The target was the DUF3052 domain-containing protein from Bacteroidota.

Target sequence: MSQTLLEKLQLTDERNLLIQGLPSSIEKQFVKLAFAKNLTPLLKSKKIDFALIFAINEQQLKAIVQEVLPALQADGKFWVAYPKPGSKIATTLTRECSWGCIRGAGYEIVRDVALDHVWTAVRFKKAVPPVSFRAPLREPVLEEASTERSGTARKTASRSRKVANA

Starting binder sequence: SKEEEEDLDEVAIMFEMMLLSGNKSLYKQNLKNIRKLLIKYGKKKYGKKYDENMDLKKFFEKVVEKYEKSEGKESLKEIILELLR

The predicted pose of the binder on its target:
Amino acid sequence: MSQTLLEKLQLTDERNLLIQGLPSSIEKQFVKLAFAKNLTPLLKSKKIDFALIFAINEQQLKAIVQEVLPALQADGKFWVAYPKPGSKIATTLTRECSWGCIRGAGYEIVRDVALDHVWTAVRFKKAVPPVSFRAPLREPVLEEASTERSGTARKTASRSRKVANA
Amino acid sequence: SKEEEEDLDEVAIMFEMMLLSGNKSLYKQNLKNIRKLLIKYGKKKYGKKYDENMDLKKFFEKVVEKYEKSEGKESLKEIILELLR
């Protein structure tokens, strides 16, 4: 039995979804989900538990990611979709590109999947440093990863701008 | 054919991303490919010969105008097909 698109994206019971830049050609695959198309004040306040960003160039991606990552829950799922090498869409995004703004925030790619004939998606997770159990002061082990609520809310996602508003 | 529909999907994706970003300059490197795909599709679908120097910027402006007037009742793909005829 083939995986559904949602199964490929590891989407299960997340409730605070951001899917930004969703092309209409793939939109039917997401029709039963409630999601924000852009980062809103409410979503910043509740924090994102699933994000999927469609992009074709690094400048576009960087601008979006700089707002999205601070709003992501510590265990939130974070995906970027970009055109496959075989598509006719020119892109600066490849599996091997730098991913600088994402990798600079401590994330690494942990999975990639094909979404359709155009799009590949990659999942990023925050890299966990190796645990050192030879710490000199016998510190408590392992609770540090569960604690961070970095509640930085940015209210910059105004989308009243349309391309042509005649 | 399947190839023709996939080409049109890719053109529609580029137009959608230009609309969503509000910054058409981010997508300039795709204009040449979009022109080629539109000409190829129009020739195969409608038998028309198109000028290879088709003014894609003006074409896109017409697509955007119709899309906004439709108030979401027509997709960008539908509007692109209408304007190619």
């Amino acid at each position: 039995m083939s995986q559904t698109l949602l199964e490929k994206l590891q989407l299960t019971d997340e409730r605070n979804l951001l899917i930004q830049g969703l092309p209409s050609s793939i939109e039917k695959q997401f029709v039963k989900l409630a999601f924000a198309k852009n980062l809103t004040p409410l979503l910043k306040s509740k924090k994102i538990d699933f994000a999927l960003i469609f992009a074709i160039n690094e400048q576009q991606l960087k601008a979006i990611v700089q707002e999205v990552l601070p709003a992501l829950q510590a265990d939130g799922k974070f995906w970027v979709a970009y055109p496959k090498p075989g598509s006719k869409i020119a892109t600066t995004l490849t599996r091997e590109c730098s991913w600088g703004c994402i990798r600079g925030a401590g994330y690494e790619i942990v999975r990639d999947v094909a979404l359709d004939h155009v799009w590949t998606a990659v999942r990023f997770k925050k890299a966990v440093p190796p645990v050192s159990f030879r710490a000199p002061l016998r510190e408590p082990v392992l609770e540090e990863a569960s604690t961070e609520r970095s509640g930085t809310a940015r209210k910059t996602a105004s989308r009243s701008r349309k391309v042509a508003n005649a | 054919s399947k190839e023709e529909e996939e080409d049109l999907d890719e053109v529609a994706i580029m137009f959608e991303m230009m609309l969503l970003s509000g910054n058409k300059s981010l997508y300039k490197q795709n204009l040449k490919n979009i022109r080629k795909l539109l000409i190829k599709y129009g020739k195969k679908k409608y038998g028309k010969k198109y000028d290879e120097n088709m003014d894609l910027k003006k074409f896109f402006e017409k697509v955007v105008e119709k899309y906004e007037k439709s108030e979401g009742k027509e997709s960008l793909k539908e509007i692109i097909l209408e304007l190619l005829r």

All structures and binding outcomes described here were predicted computationally, and none was measured.

The starting binder served as the first template, the best design so far against which a variant was compared. The first swap, N33Y, replaced an asparagine that hydrogen-bonded to the backbone of target K88. Predicted affinity fell sharply. The variant could not be placed reliably on the target, perhaps because a bulky tyrosine cannot stand in for a short amide so close to the target's main chain.

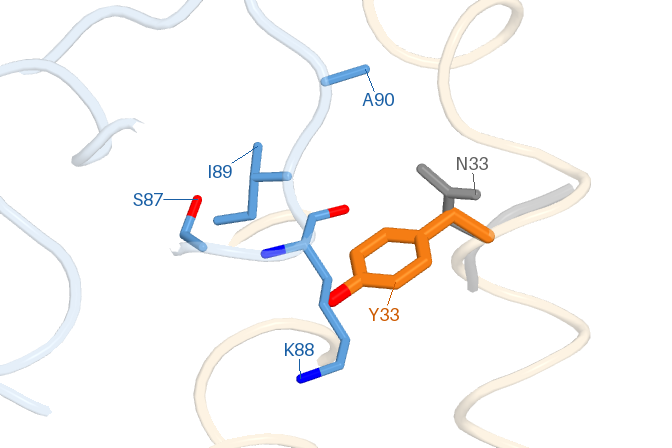
N33Y overlaid on the template's pose, with the old side chain in gray, the new one in orange and target S87, K88, I89 and A90 in blue. Dashes in these pictures mark polar contacts in a single prediction; the description keeps to bonds found in a majority of the models.

The next variant combined N33Y with N30I, which replaced an asparagine that rested against target A90 and hydrogen-bonded to its backbone. The pair was predicted to impair binding severely, and no dependable complex emerged. An isoleucine side chain cannot form that bond, but since N33Y was already damaging alone, the cost of N30I remained unknown.

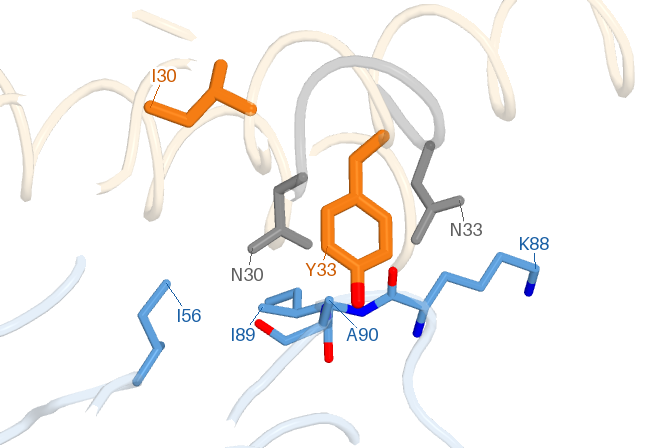
N30I and N33Y overlaid on the template's pose, beside target I56, K88, I89 and A90.

In the binder's first helix, E10Y exchanged a glutamate that lay against target S87 and K88 and hydrogen-bonded to the K88 backbone. Predicted affinity decreased greatly. The binding mode was left uncertain, and the likely cause was the loss of a carboxylate suited to the backbone of this target loop.

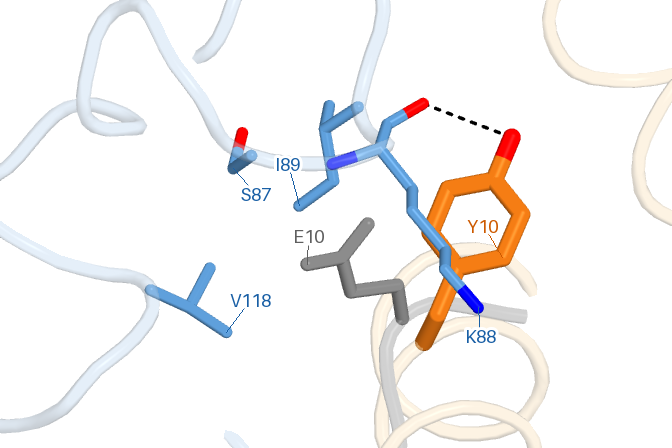
E10Y with target S87, K88, I89 and V118.

Further along that helix, M17F replaced a methionine in contact with target A55 and I56. Predicted affinity rose, and this variant became the template. The phenylalanine kept both contacts and also reached target F54 and W119, suggesting that a broad, rigid ring filled this hydrophobic patch better than a flexible chain. Elsewhere, binder S21 gained a hydrogen bond to target N57 and binder L26 met target T92, while binder E16 lost its packing against target S24.

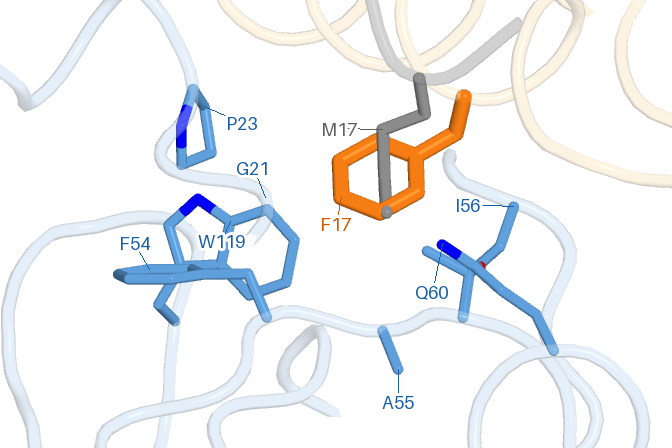
M17F among target F54, A55, I56 and W119.

L26F altered a leucine in the binder's second helix that touched target N57, A90, T91 and T92. The swap was predicted to impair binding and was not kept. The ring touched only target I56, and although binder F17 reached target Q60, the bond from binder S21 to target N57 disappeared. Phenylalanine was probably too large for the space the leucine had occupied.

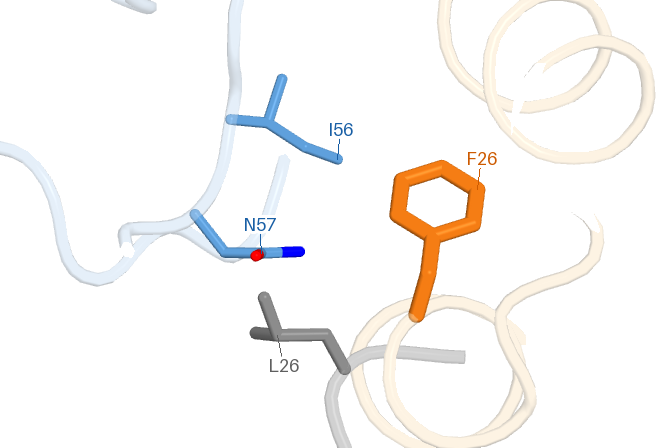
L26F near target I56 and N57, with the template overlaid on the variant's pose.

F17Y added a hydroxyl to the ring that sat against target F54, A55, I56 and W119. Predicted affinity fell. The tyrosine hydrogen-bonded to the backbone of target F54 and A55 and contacted A55, I56, Q60 and W119, but binder S21 and L26 both lost hold of target N57. The new bonds apparently did not repay those losses and the cost of burying a polar group.

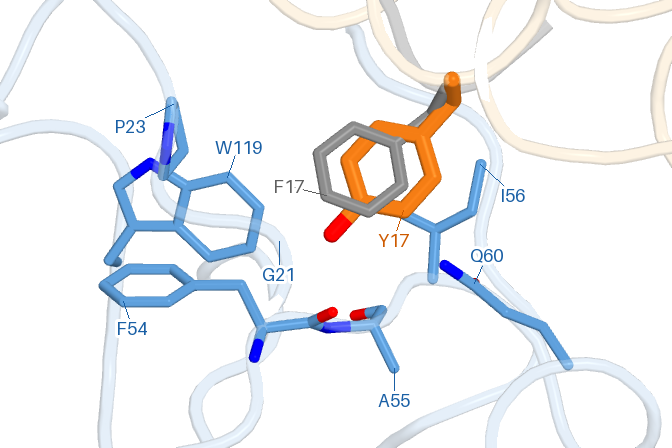
F17Y among target F54, A55, I56, Q60 and W119.

E10R reversed the charge of the glutamate that, in this template, touched target S87, K88 and V118 and bonded to the K88 backbone. A steep decrease in predicted affinity followed, with no trustworthy bound arrangement. Arginine cannot accept a hydrogen bond as a carboxylate does, and it may also have been repelled by the target lysine.

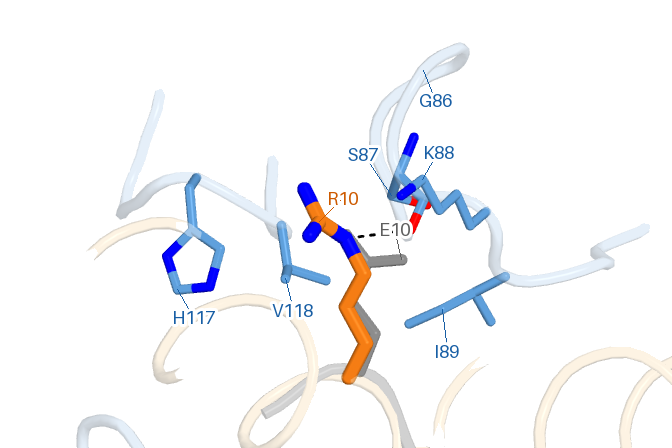
E10R with target S87, K88, I89, H117 and V118.

D9S and N30G were then applied together. Binder D9 had touched target S25 and H117, hydrogen-bonding to the latter, while binder N30 had bonded to the backbone of target A90. Predicted affinity fell far below that of the template. No reliable complex was obtained; both swaps shortened or removed hydrogen-bonding side chains, and glycine may have loosened the second helix, but their effects could not be separated.

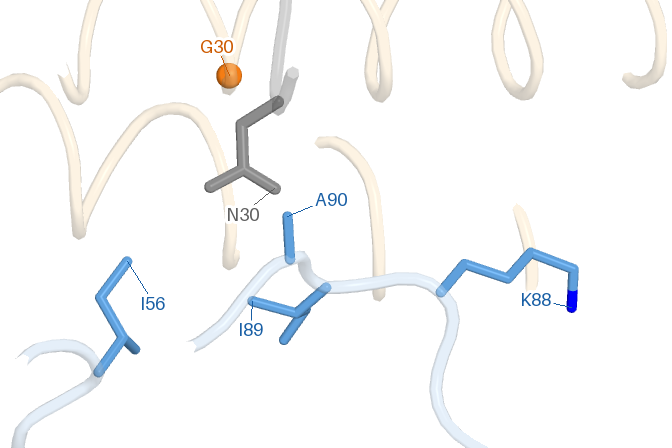
N30G overlaid on the template's pose, beside target I56, K88, I89 and A90.

Another pair, E16Y and N30F, replaced the glutamate that hydrogen-bonded to the side chain and backbone of target S24 and the asparagine that bonded to target A90. These swaps were predicted to impair binding greatly. The binder's position was unresolved, plausibly because two polar anchors had given way to bulky rings, though either might have sufficed.

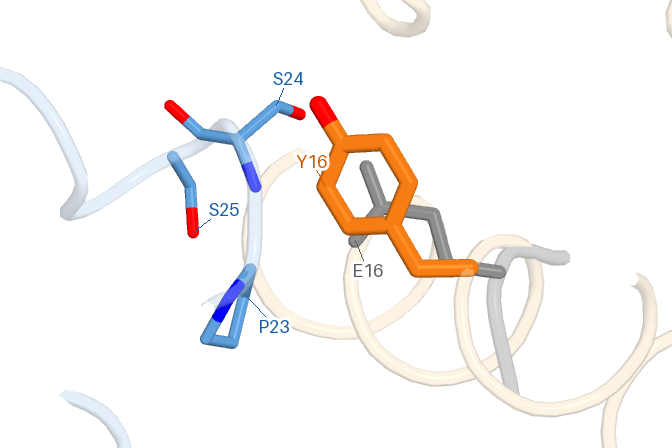
E16Y overlaid on the template's pose, beside target P23, S24 and S25.

F17Q put a polar amide in place of the ring lying on target F54, A55, I56 and W119. Predicted affinity decreased. Of those four partners the glutamine retained only I56, and although it hydrogen-bonded to target Q60, binder S21 lost its bond to target N57. As with methionine and tyrosine, the comparison suggested that this patch preferred a large, wholly nonpolar ring.

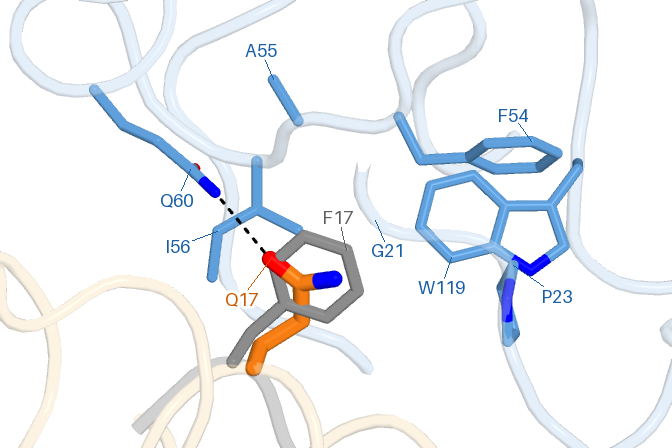
F17Q among target F54, A55, I56, Q60 and W119.

Near the binder's N-terminus, E6V replaced a glutamate that leaned on target H117. Predicted affinity fell steeply, and the variant found no convincing placement. That contact alone hardly explained so large an effect, although valine's shorter reach and lower helix propensity may have contributed.

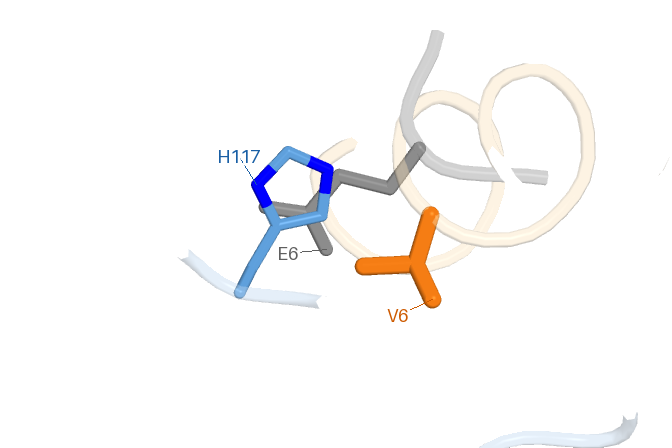
E6V beside target H117.

S21D was paired with L76M. Binder S21, in a loop, had hydrogen-bonded to target N57, whereas L76, in the fourth helix, had no consistent contact with the target. Predicted affinity increased, and both swaps joined M17F in the template. The aspartate only grazed target N57 and Q60, and the methionine only brushed target S24, so the contacts did not account for the gain and neither swap could be credited alone.

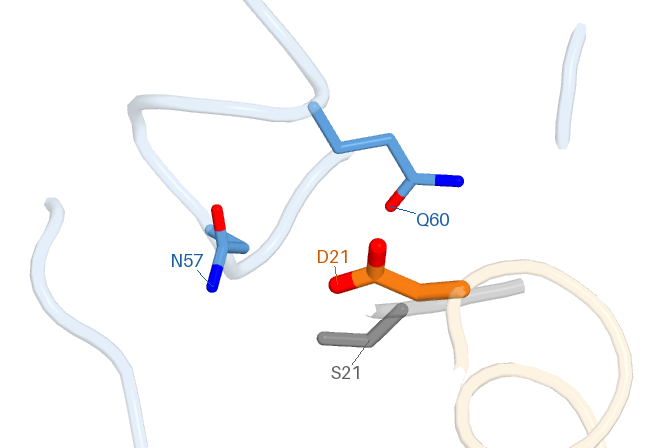
S21D beside target N57 and Q60.

Q29F changed a second-helix glutamine that rested on target A90. It was predicted to impair binding severely. No bound geometry could be assigned with confidence, possibly because a rigid ring was hard to accommodate beside the loop held by binder N30 and N33.

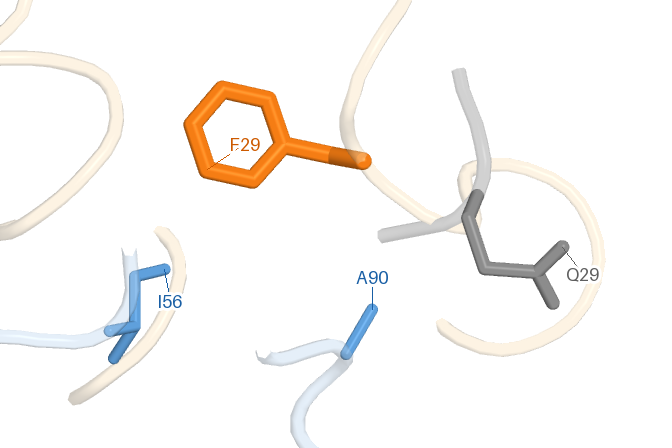
Q29F overlaid on the template's pose, beside target I56 and A90.

E10F and F17Q together replaced the glutamate bonded to the backbone of target K88 and the ring covering target F54, A55, I56 and W119. Predicted affinity decreased sharply. Binder F10 touched target K88 and I89 without the hydrogen bond, and binder Q17 touched only target I56. Binder D7 gained a salt bridge to target K88, but the second helix lost contacts with target A90 and T91. F17Q had been unfavorable on an earlier template, and losing the backbone bond probably added to the damage.

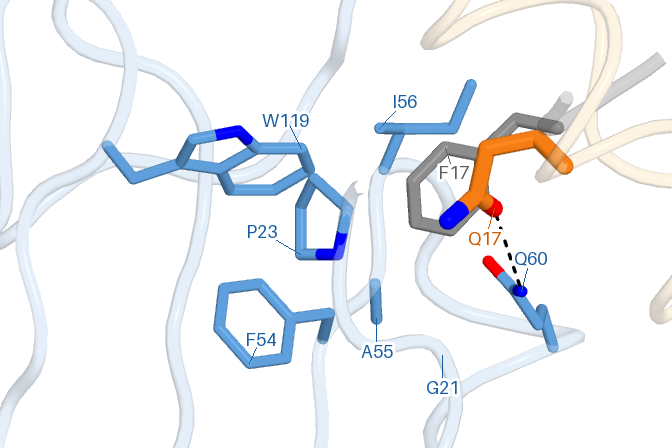
F17Q in the double variant, among target F54, A55, I56 and W119.

I13F enlarged a first-helix residue nestled among target P23, I89, V118 and W119. The result was a large fall in predicted affinity. The phenylalanine kept all of these partners except V118, a modest change that did not fully explain the outcome; the ring may have fitted poorly in a space suited to a branched side chain.

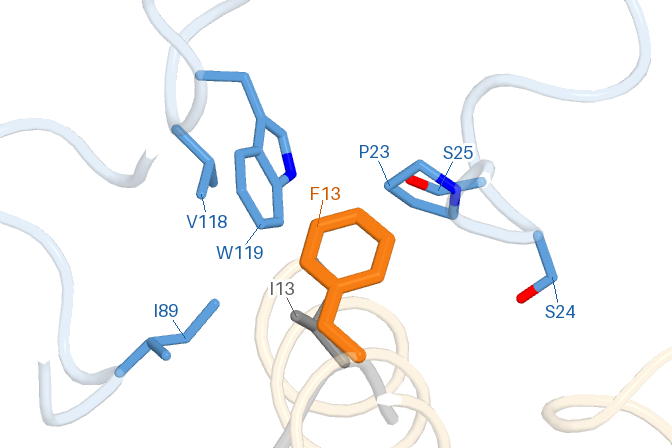
I13F among target P23, I89, V118 and W119.

D9N removed the charge from an aspartate that lay against target S25 and H117. The swap was predicted to improve binding and was carried into the template. The asparagine touched only target S25, but further away binder F17 reached target Q60, the backbone of binder G22 hydrogen-bonded to target N57, and binder N23 met target I56, while binder L26 left target T91. The gain may therefore have come from a small resettling of the binder as a whole.

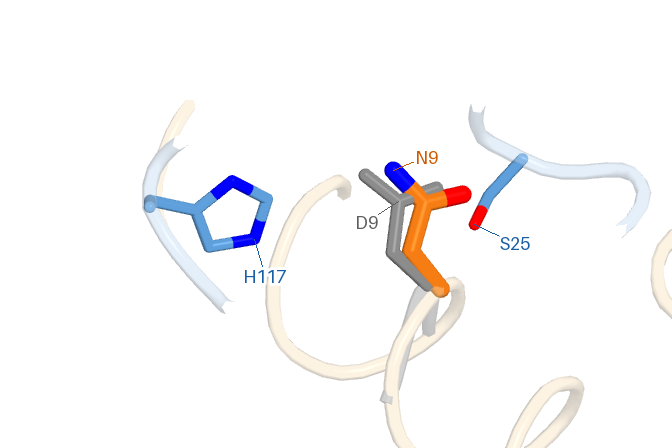
D9N beside target S25 and H117.

E10K and I13V altered the glutamate bonded to the backbone of target K88 and the isoleucine touching target I89, V118 and W119. Predicted affinity fell. The lysine touched target S87 and bonded to its backbone instead, and neither new residue reached target V118. Binder L37 also lost target K88, although binder L26 regained target T91. The substitute bond may have partly offset the thinner packing, but the share of each swap was unresolved.

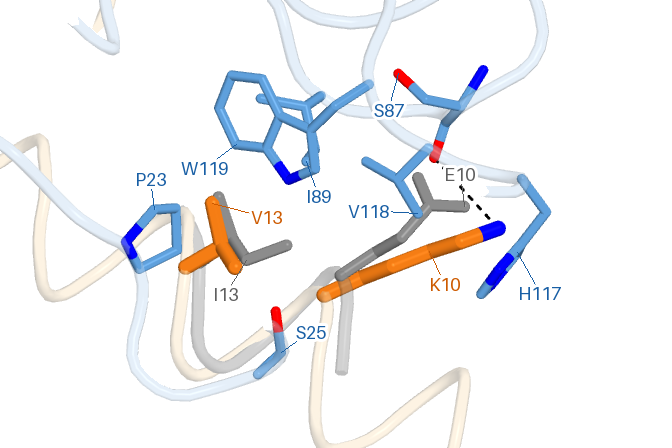
E10K and I13V with target S87, I89, V118 and W119.

E16D shortened the glutamate bonded to target S24, and the accompanying Q29E placed a charge on the side chain resting against target A90. Predicted affinity decreased greatly. Both new residues preserved those contacts, so the local picture offered no explanation. Elsewhere, binder F17 and N23 lost target Q60 while binder L26 gained target T91, hinting that the binder had shifted to accommodate one or both swaps.

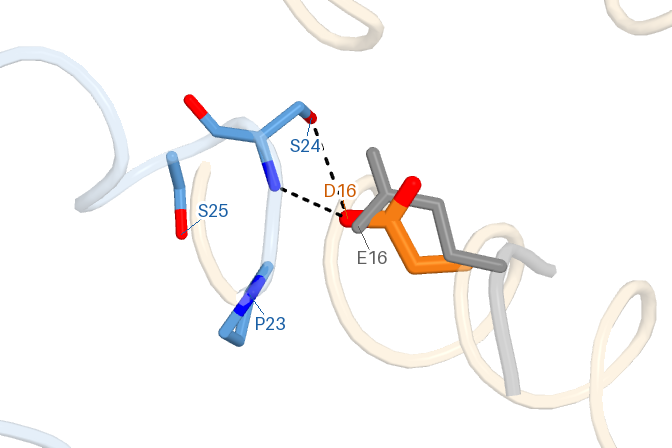
E16D beside target P23, S24 and S25.

The best design overall carried D9N, M17F, S21D and L76M. Its predicted affinity was far higher than that of the starting binder, and its interface was modelled with confidence.

Final binder sequence: SKEEEEDLNEVAIMFEFMLLDGNKSLYKQNLKNIRKLLIKYGKKKYGKKYDENMDLKKFFEKVVEKYEKSEGKESMKEIILELLR

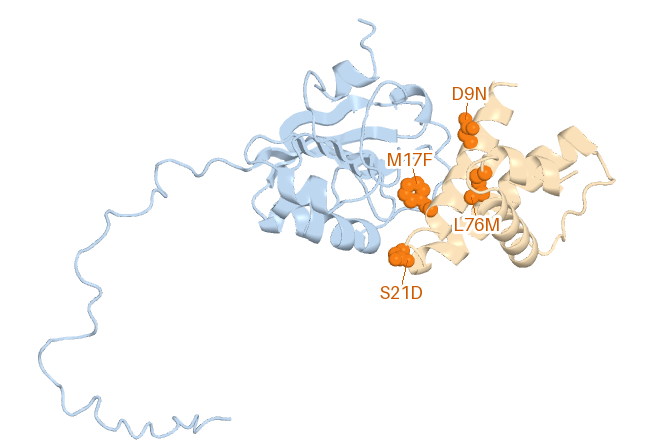
The whole final complex, with the target in pale blue, the binder in pale orange and the side chains that differ from the start as orange spheres.

Taken together, the predictions favored a binder with a closely fitted hydrophobic center flanked by polar anchors. At the center, binder position 17 did best with phenylalanine against target F54, A55, I56 and W119, ahead of methionine, tyrosine and glutamine. Branched aliphatic residues were preferred to phenylalanine at position 13, where isoleucine met target I89, V118 and W119, and at position 26, where leucine met target I56, N57 and A90.

Around this center, the favored designs hydrogen-bonded to the backbone of the target's loops, with binder E10 and N33 engaging target K88, binder N30 engaging target A90, and binder E16 engaging target S24, although positions 16 and 30 were varied only in pairs. They also kept binder E6 against target H117 and binder Q29 against target A90, and benefited from a neutral amide at position 9 and from D21 and M76 together. The predictions argued against placing aromatic rings at the polar anchors or at position 29, a positive charge at position 10, or a polar group at position 17.